Designing a minibinder against a DUF4125 family protein

A phenylalanine near the C-terminus of the target marked one end of this site, where a cluster of aromatic side chains met the first helix of a 91-residue minibinder. The target was a DUF4125 family protein from a Candidatus Lokiarchaeota archaeon. All structures and binding effects here were computed and would need confirming by experiment.

Target sequence: MNNSEKKDKLIDEIVNIELLMFQNVRTSEPSLCQERPNTFRLMREMGHVVLSSETLSSYLKDLKNAKCLNRNLLTEKYARMNNMIPPLKKSSILNDIMIIESIWMKELLLKYSFLQKKNSSYFEKYLSSELETYSDETLKLYLKDITEAKEYKRNLAEERYLYLFKKLGYSSLDDVDKKFSH

Starting binder: MKKLSKKEKKEIKKEAHDLFVKFLIALISKSGGVLDEKEMILWDKFQKLLKKVKSVKQVEKIADKLFKAFEKGASDEDIEKLLDELEKEFK

That phenylalanine was the target's Phe180. The binder's helix 1 lay against it and against Phe114, Phe165 and Leu168. A loop then passed the target's Tyr126, and helix 2 covered its Phe22, Thr39 and Met43. Every edit was made on the working design, meaning the best binder so far.

Our model suggested that Ile25Tyr/Gly33Ser/Asp44Ser severely hindered recognition of the target. No reliable bound arrangement emerged. Originally, Ile25 in helix 1 had nestled among the target's Phe114, Phe165 and Phe180, while the backbone of loop residue Gly33 had hydrogen-bonded to Tyr161, and Asp44 in helix 2 to Thr39. Tyrosine may have crowded the cluster, or serine strained the loop, but the effects could not be separated.

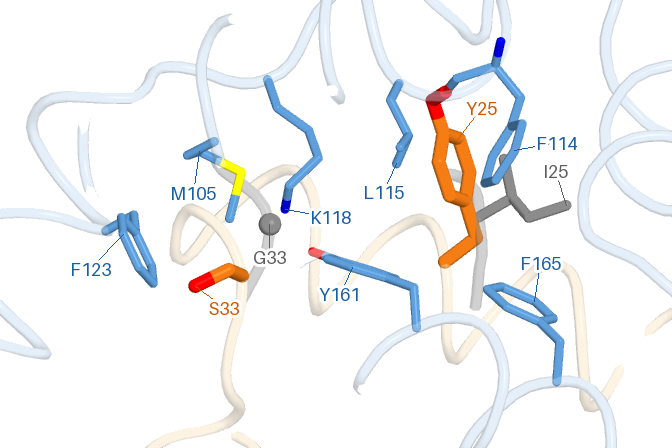
Ile25Tyr and Gly33Ser near target Phe114, Tyr161 and Phe165, with old side chains in gray, new ones in orange and target residues in blue. Throughout, dashed lines are the polar contacts of just the one model drawn; only those that persist from model to model count as bonds in the text.

Here was the takeaway for Lys14Arg: predicted binding held steady. The helix 1 lysine had sat near the target's like-charged Lys179. Arginine kept the charge and found no lasting contact, so the starting design stayed.

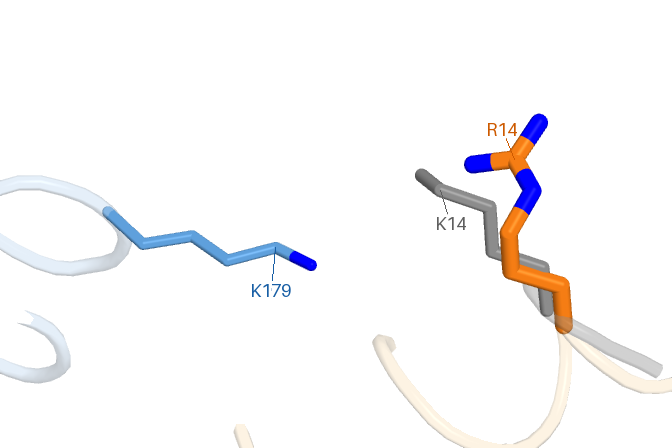
Lys14Arg beside target Lys179.

For His17Phe/Val21Phe, the computed consequence was much worse binding. In helix 1, His17 had rested on the target's Leu168 and hydrogen-bonded to its backbone, and phenylalanine did neither. Phe21 kept valine's target partners, Phe165, Leu168, Tyr170 and Phe180, but the binder's Leu24 and Ile25 lost hydrophobic contacts. The larger ring may have propped the helix away.

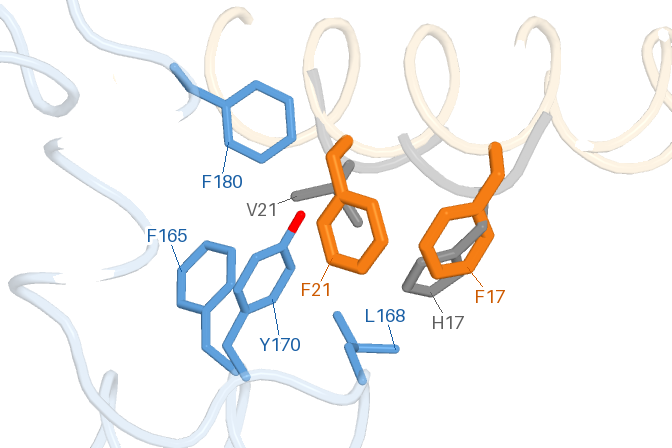
Val21Phe and His17Phe with target Phe165, Leu168, Tyr170 and Phe180.

As a variant of the working design, Lys48Val was predicted to be a stronger binder, and it was carried forward. This helix 2 position went from grazing the target's Glu35 to grazing its Arg36. Such marginal contacts did not explain the gain.

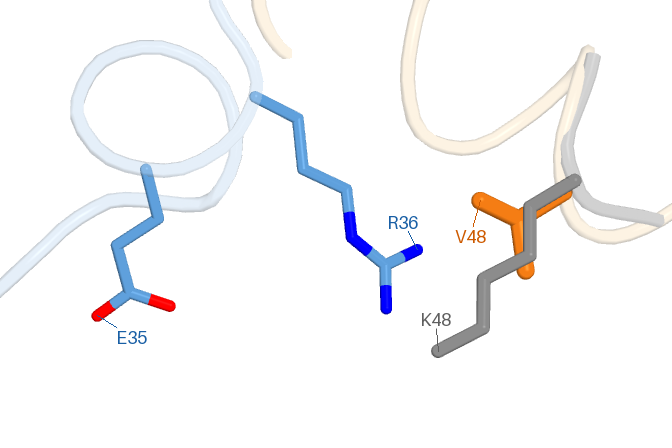
Lys48Val near target Glu35 and Arg36.

Carrying Ile25Leu/Lys30Arg/Met40Ile, the binder was expected to bind no differently, and the edits were dropped. Leu25 reached the same target phenylalanines as isoleucine, and position 30, at the end of helix 1, had little contact either way. In helix 2, Ile40 lost the target's Cys33 but retained Phe22, Thr39, Phe40 and Met43. Similar chemistry apparently did a similar job.

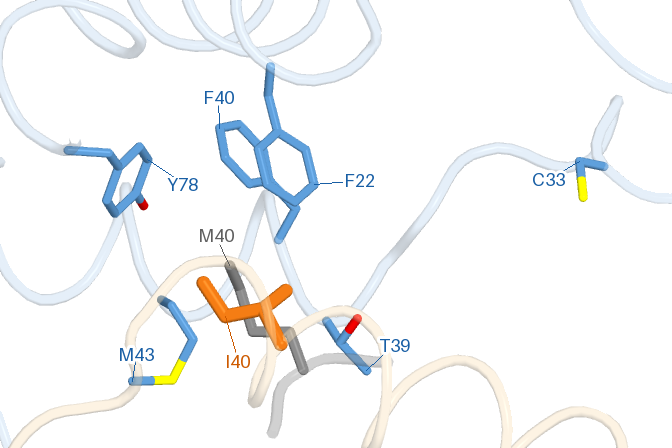
Met40Ile among target Phe22, Cys33, Thr39, Phe40 and Met43.

Adding His17Asn/Asp44Ser made no real difference to modelled binding, so neither was kept. Ser44 preserved the hydrogen bond to the target's Thr39. Asn17 gave up histidine's bond and only brushed the target's Leu168, which the binder's Phe20 now contacted. The histidine therefore looked replaceable.

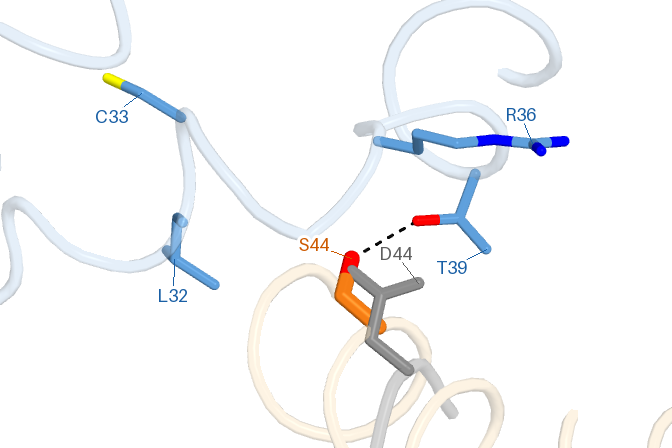
Asp44Ser with target Arg36 and Thr39.

The model suggested that Lys22Met/Ile28Thr hindered recognition. Both sat in helix 1. Met22 leaned on the target's Phe180 as lysine had, while Thr28 exchanged isoleucine's contact with Tyr161 for hydrogen bonds to Lys118. The binder's Val21 also left the target's Leu168. New polar bonds, including a salt bridge from the binder's Glu37 to Arg26, seemingly did not repay the lost nonpolar contact.

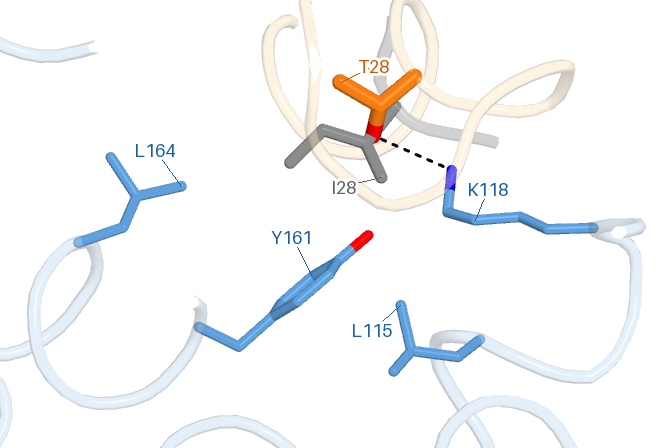
Ile28Thr near target Lys118 and Tyr161.

The takeaway for Asp18Glu was unchanged predicted binding. Either acid formed a salt bridge from helix 1 to the target's Lys179. The longer glutamate also lay against that lysine, to no evident benefit, so aspartate stayed.

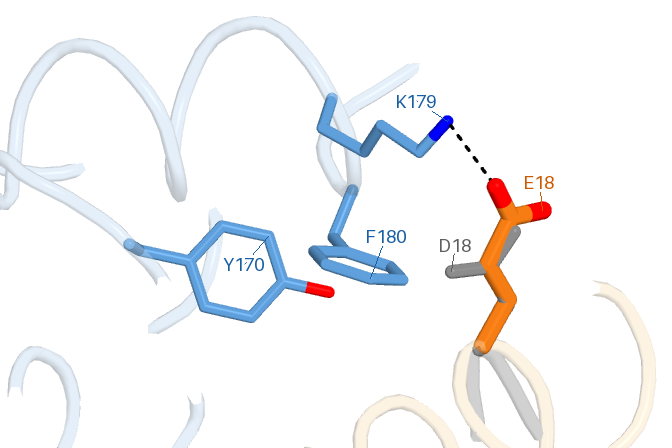
Asp18Glu with target Lys179 and Phe180.

With Ser29Pro, computed binding worsened. Serine had rested against the target's Lys118, whereas proline only skimmed Lys118 and Asn119. Further away, the binder's Trp43 lost the target's Leu42 and Leu168. Proline lacks the backbone NH that a helix needs, so it may have distorted the end of helix 1.

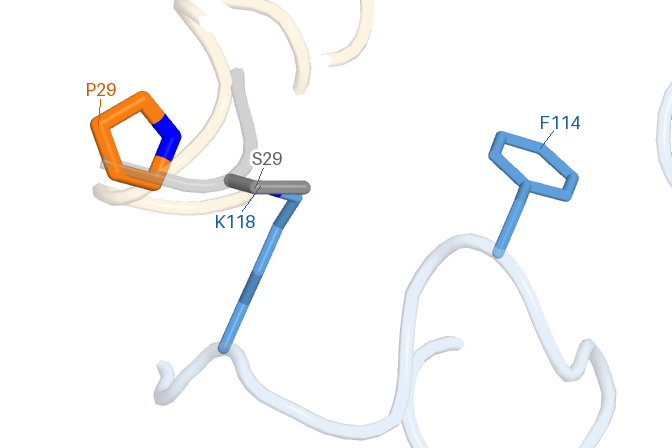
Ser29Pro beside target Phe114 and Lys118.

The Lys30Tyr/Ile41Trp variant was predicted to be an equally effective binder and was set aside. Tyr30 found no stable partner. In helix 2, Trp41 lay against the target's Leu32 and Cys33, a loop that isoleucine had hardly reached. Extra surface at this edge appeared to buy little.

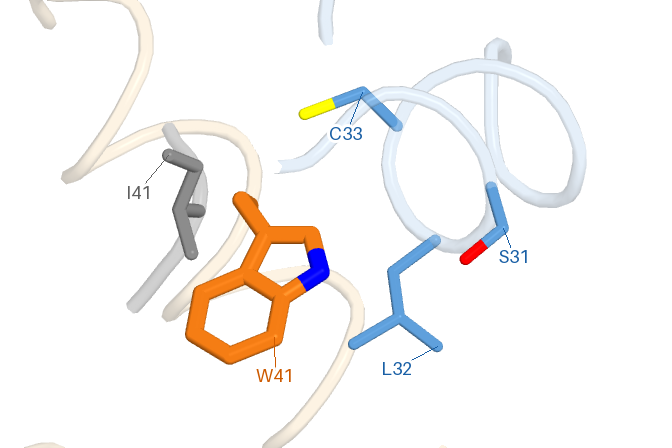
Ile41Trp with target Ser31, Leu32 and Cys33.

Carrying Leu35Asn, the binder was expected to be weaker than the working design. This loop position still touched the target's Met43, but the binder's Trp43 shifted from Leu42 and Leu168 onto that methionine. An amide is costly to strip of water, which probably made it a poor substitute for leucine against a greasy side chain.

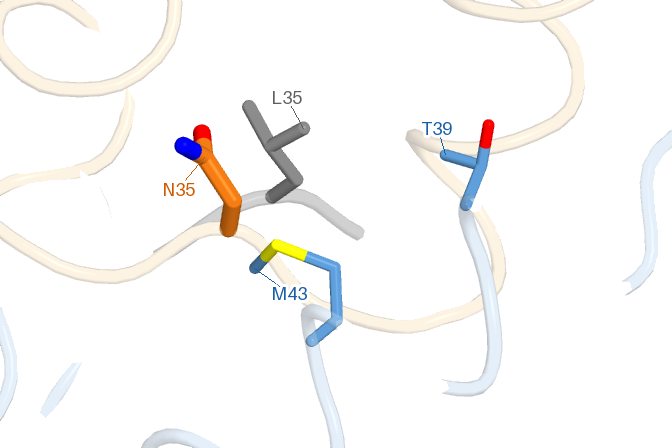
Leu35Asn near target Thr39 and Met43.

Adding Leu24Phe/Ile41Ala left predicted binding about the same, and the working design stood. In helix 1, Phe24 kept leucine's contact with the target's Leu164 and added Met43 and Phe165. Ala41 lost a faint touch on the target's loop. There seemed to be room for a ring at position 24, though the pair brought no net gain.

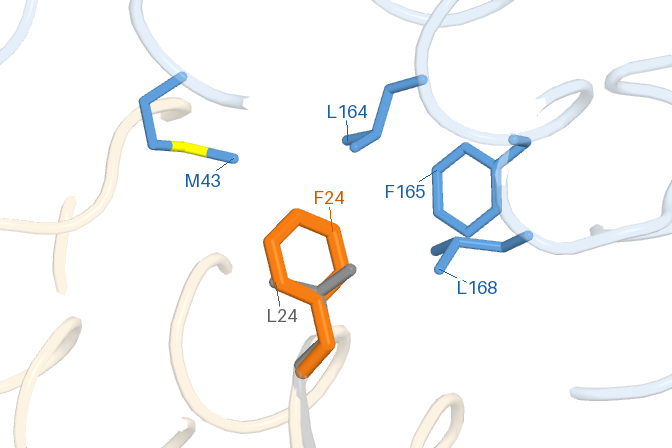
Leu24Phe among target Met43, Leu164, Phe165 and Leu168.

Our model suggested that Ser29Arg/Met40Asn enhanced recognition, and both edits joined the working design. Position 29 moved from the target's Lys118 to Phe114, whose ring suits arginine's long, flat-ended side chain. Asn40 traded methionine's broad hydrophobic contact for a hydrogen bond to the target's Thr39, replacing the one from Asp44. The binder also shifted, bringing its Phe20 onto Thr39 and Leu168 and giving its Glu37 a wide polar network. Neither edit could be credited alone.

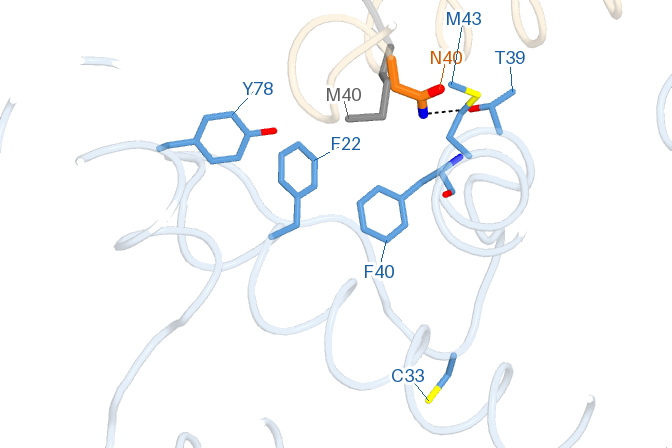
Met40Asn with target Phe22, Thr39, Phe40 and Met43.

For Glu37Val, the takeaway was that predicted binding deteriorated sharply. Near the start of helix 2, glutamate had formed salt bridges with the target's Arg44 and Lys77 and hydrogen bonds with Tyr78 and Tyr126. Valine kept only nonpolar contact with Phe22 and Tyr78, and the binder's Asn40 lost its bond to Thr39. Valine was probably too short to offer anything in place of that network.

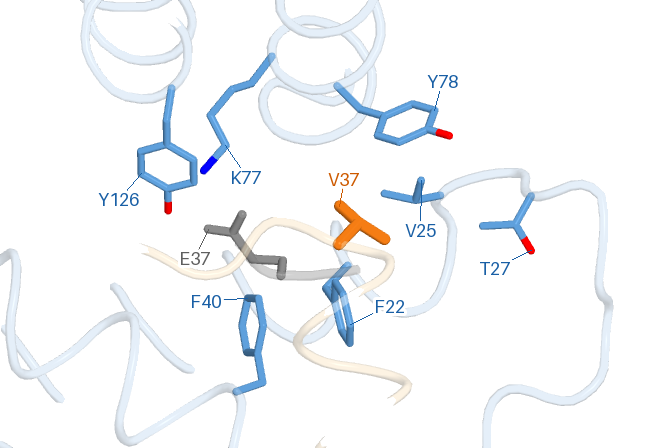
Glu37Val with target Phe22, Lys77, Tyr78 and Tyr126.

The modelled consequence of Ile25Ala was worse binding. Alanine still reached the target's Phe114 but not Phe165 or Phe180, and the binder's Leu24 lost its hold on Leu164 and Phe165. A methyl group likely left the aromatic cluster underfilled, where isoleucine or leucine had spanned it.

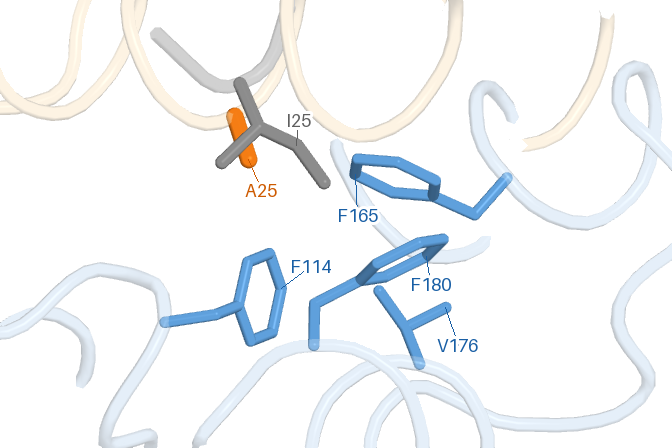
Ile25Ala among target Phe114, Phe165 and Phe180.

As a variant of the working design, Val34Tyr was an equally good binder in the prediction and was not adopted. The loop residue stayed against the target's Phe123 and Tyr126 and exchanged Tyr122 for Met46. The position seemed to accept bulk without rewarding it.

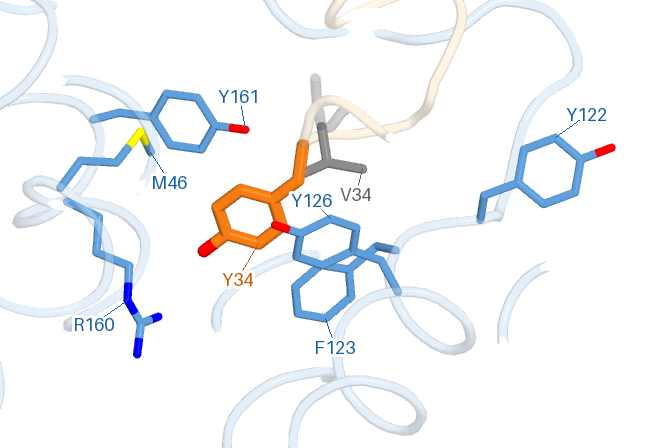
Val34Tyr with target Met46, Tyr122, Phe123 and Tyr126.

Carrying Asp36Ser/Glu37Met/Asn40His, the binder was predicted to be weaker. In the loop, Ser36 lost aspartate's hydrogen bond to the target's Tyr122. Met37 abandoned the salt bridges and lay along the target's Phe22, Val25, Arg26 and Tyr78, while His40 swapped the Thr39 bond for contact with Phe22, Phe40 and Met43. Losing so much polar anchoring together may have outweighed the new packing.

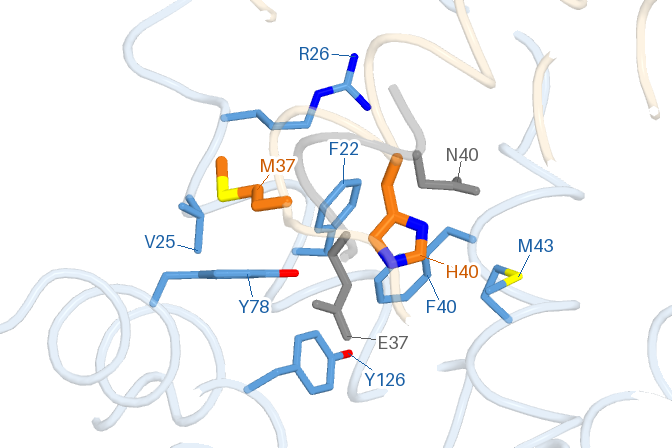
Glu37Met and Asn40His with target Phe22, Val25, Arg26, Phe40 and Tyr78.

Adding Ile28Leu/Val34Asn/Glu37Tyr made predicted binding tighter, and all three were kept. Leu28 touched the target's Tyr161 more lightly than isoleucine had, and Asn34 gave up Tyr122 and Phe123 but hydrogen-bonded to Tyr126. Tyr37 met the same target residues as methionine had, perhaps fitting them better with its broad ring. The binder shifted again, bringing its Asp44 against the target's Cys33 and Gln34. Credit could not be divided, but the salt bridges at position 37 evidently were not indispensable.

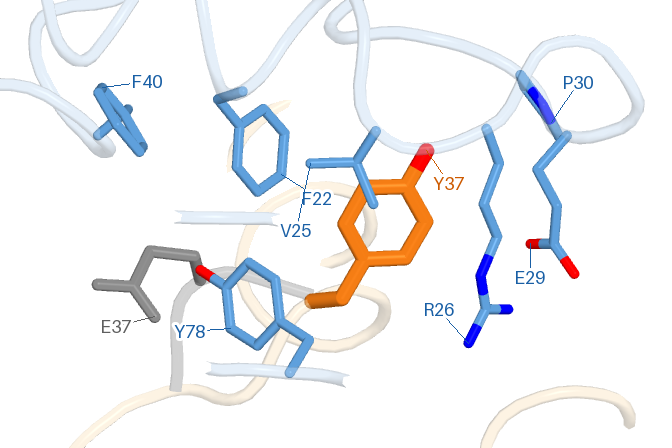
Glu37Tyr with target Phe22, Val25, Arg26 and Tyr78.

That design was the best overall, with a confidently modelled interface and far better predicted binding than the start. It carried Ile28Leu/Ser29Arg/Val34Asn/Glu37Tyr/Met40Asn/Lys48Val.

Final binder: MKKLSKKEKKEIKKEAHDLFVKFLIALLRKSGGNLDYKENILWDKFQVLLKKVKSVKQVEKIADKLFKAFEKGASDEDIEKLLDELEKEFK

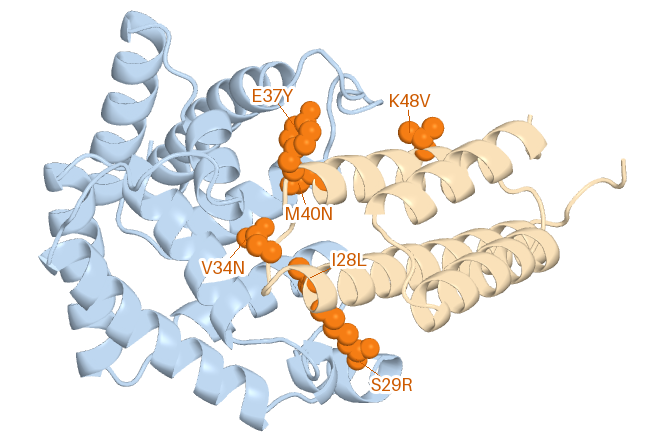
The whole final complex, with the target in pale blue, the binder in pale orange and side chains that differ from the start as orange spheres.

For this target, the predictions favored medium-sized aliphatic side chains on helix 1 against the phenylalanine cluster, namely valine at binder position 21 and isoleucine or leucine at 25, along with a hydrophobic Leu35 against the target's Met43. Position 37 did well with either a networked glutamate or, alongside edits at 28 and 34, a tyrosine over the target's Phe22 and Tyr78. Arg29 and Asn40 were favored as a pair, and Val48 for unclear reasons. In the final model, the binder's Phe20 and Trp43 covered the target's Thr39 and Leu168, while Asp44, Gln47 and Lys51 hydrogen-bonded to its Gln34, though those roles were not tested separately.

The predictions argued against alanine at 25, proline at 29, asparagine at 35 and valine at 37. Rings at 21 or 25 and threonine at 28 were also suspect, but appeared only alongside other edits. The substitutions tried at 14, 18, 30 and 41 offered no expected gain.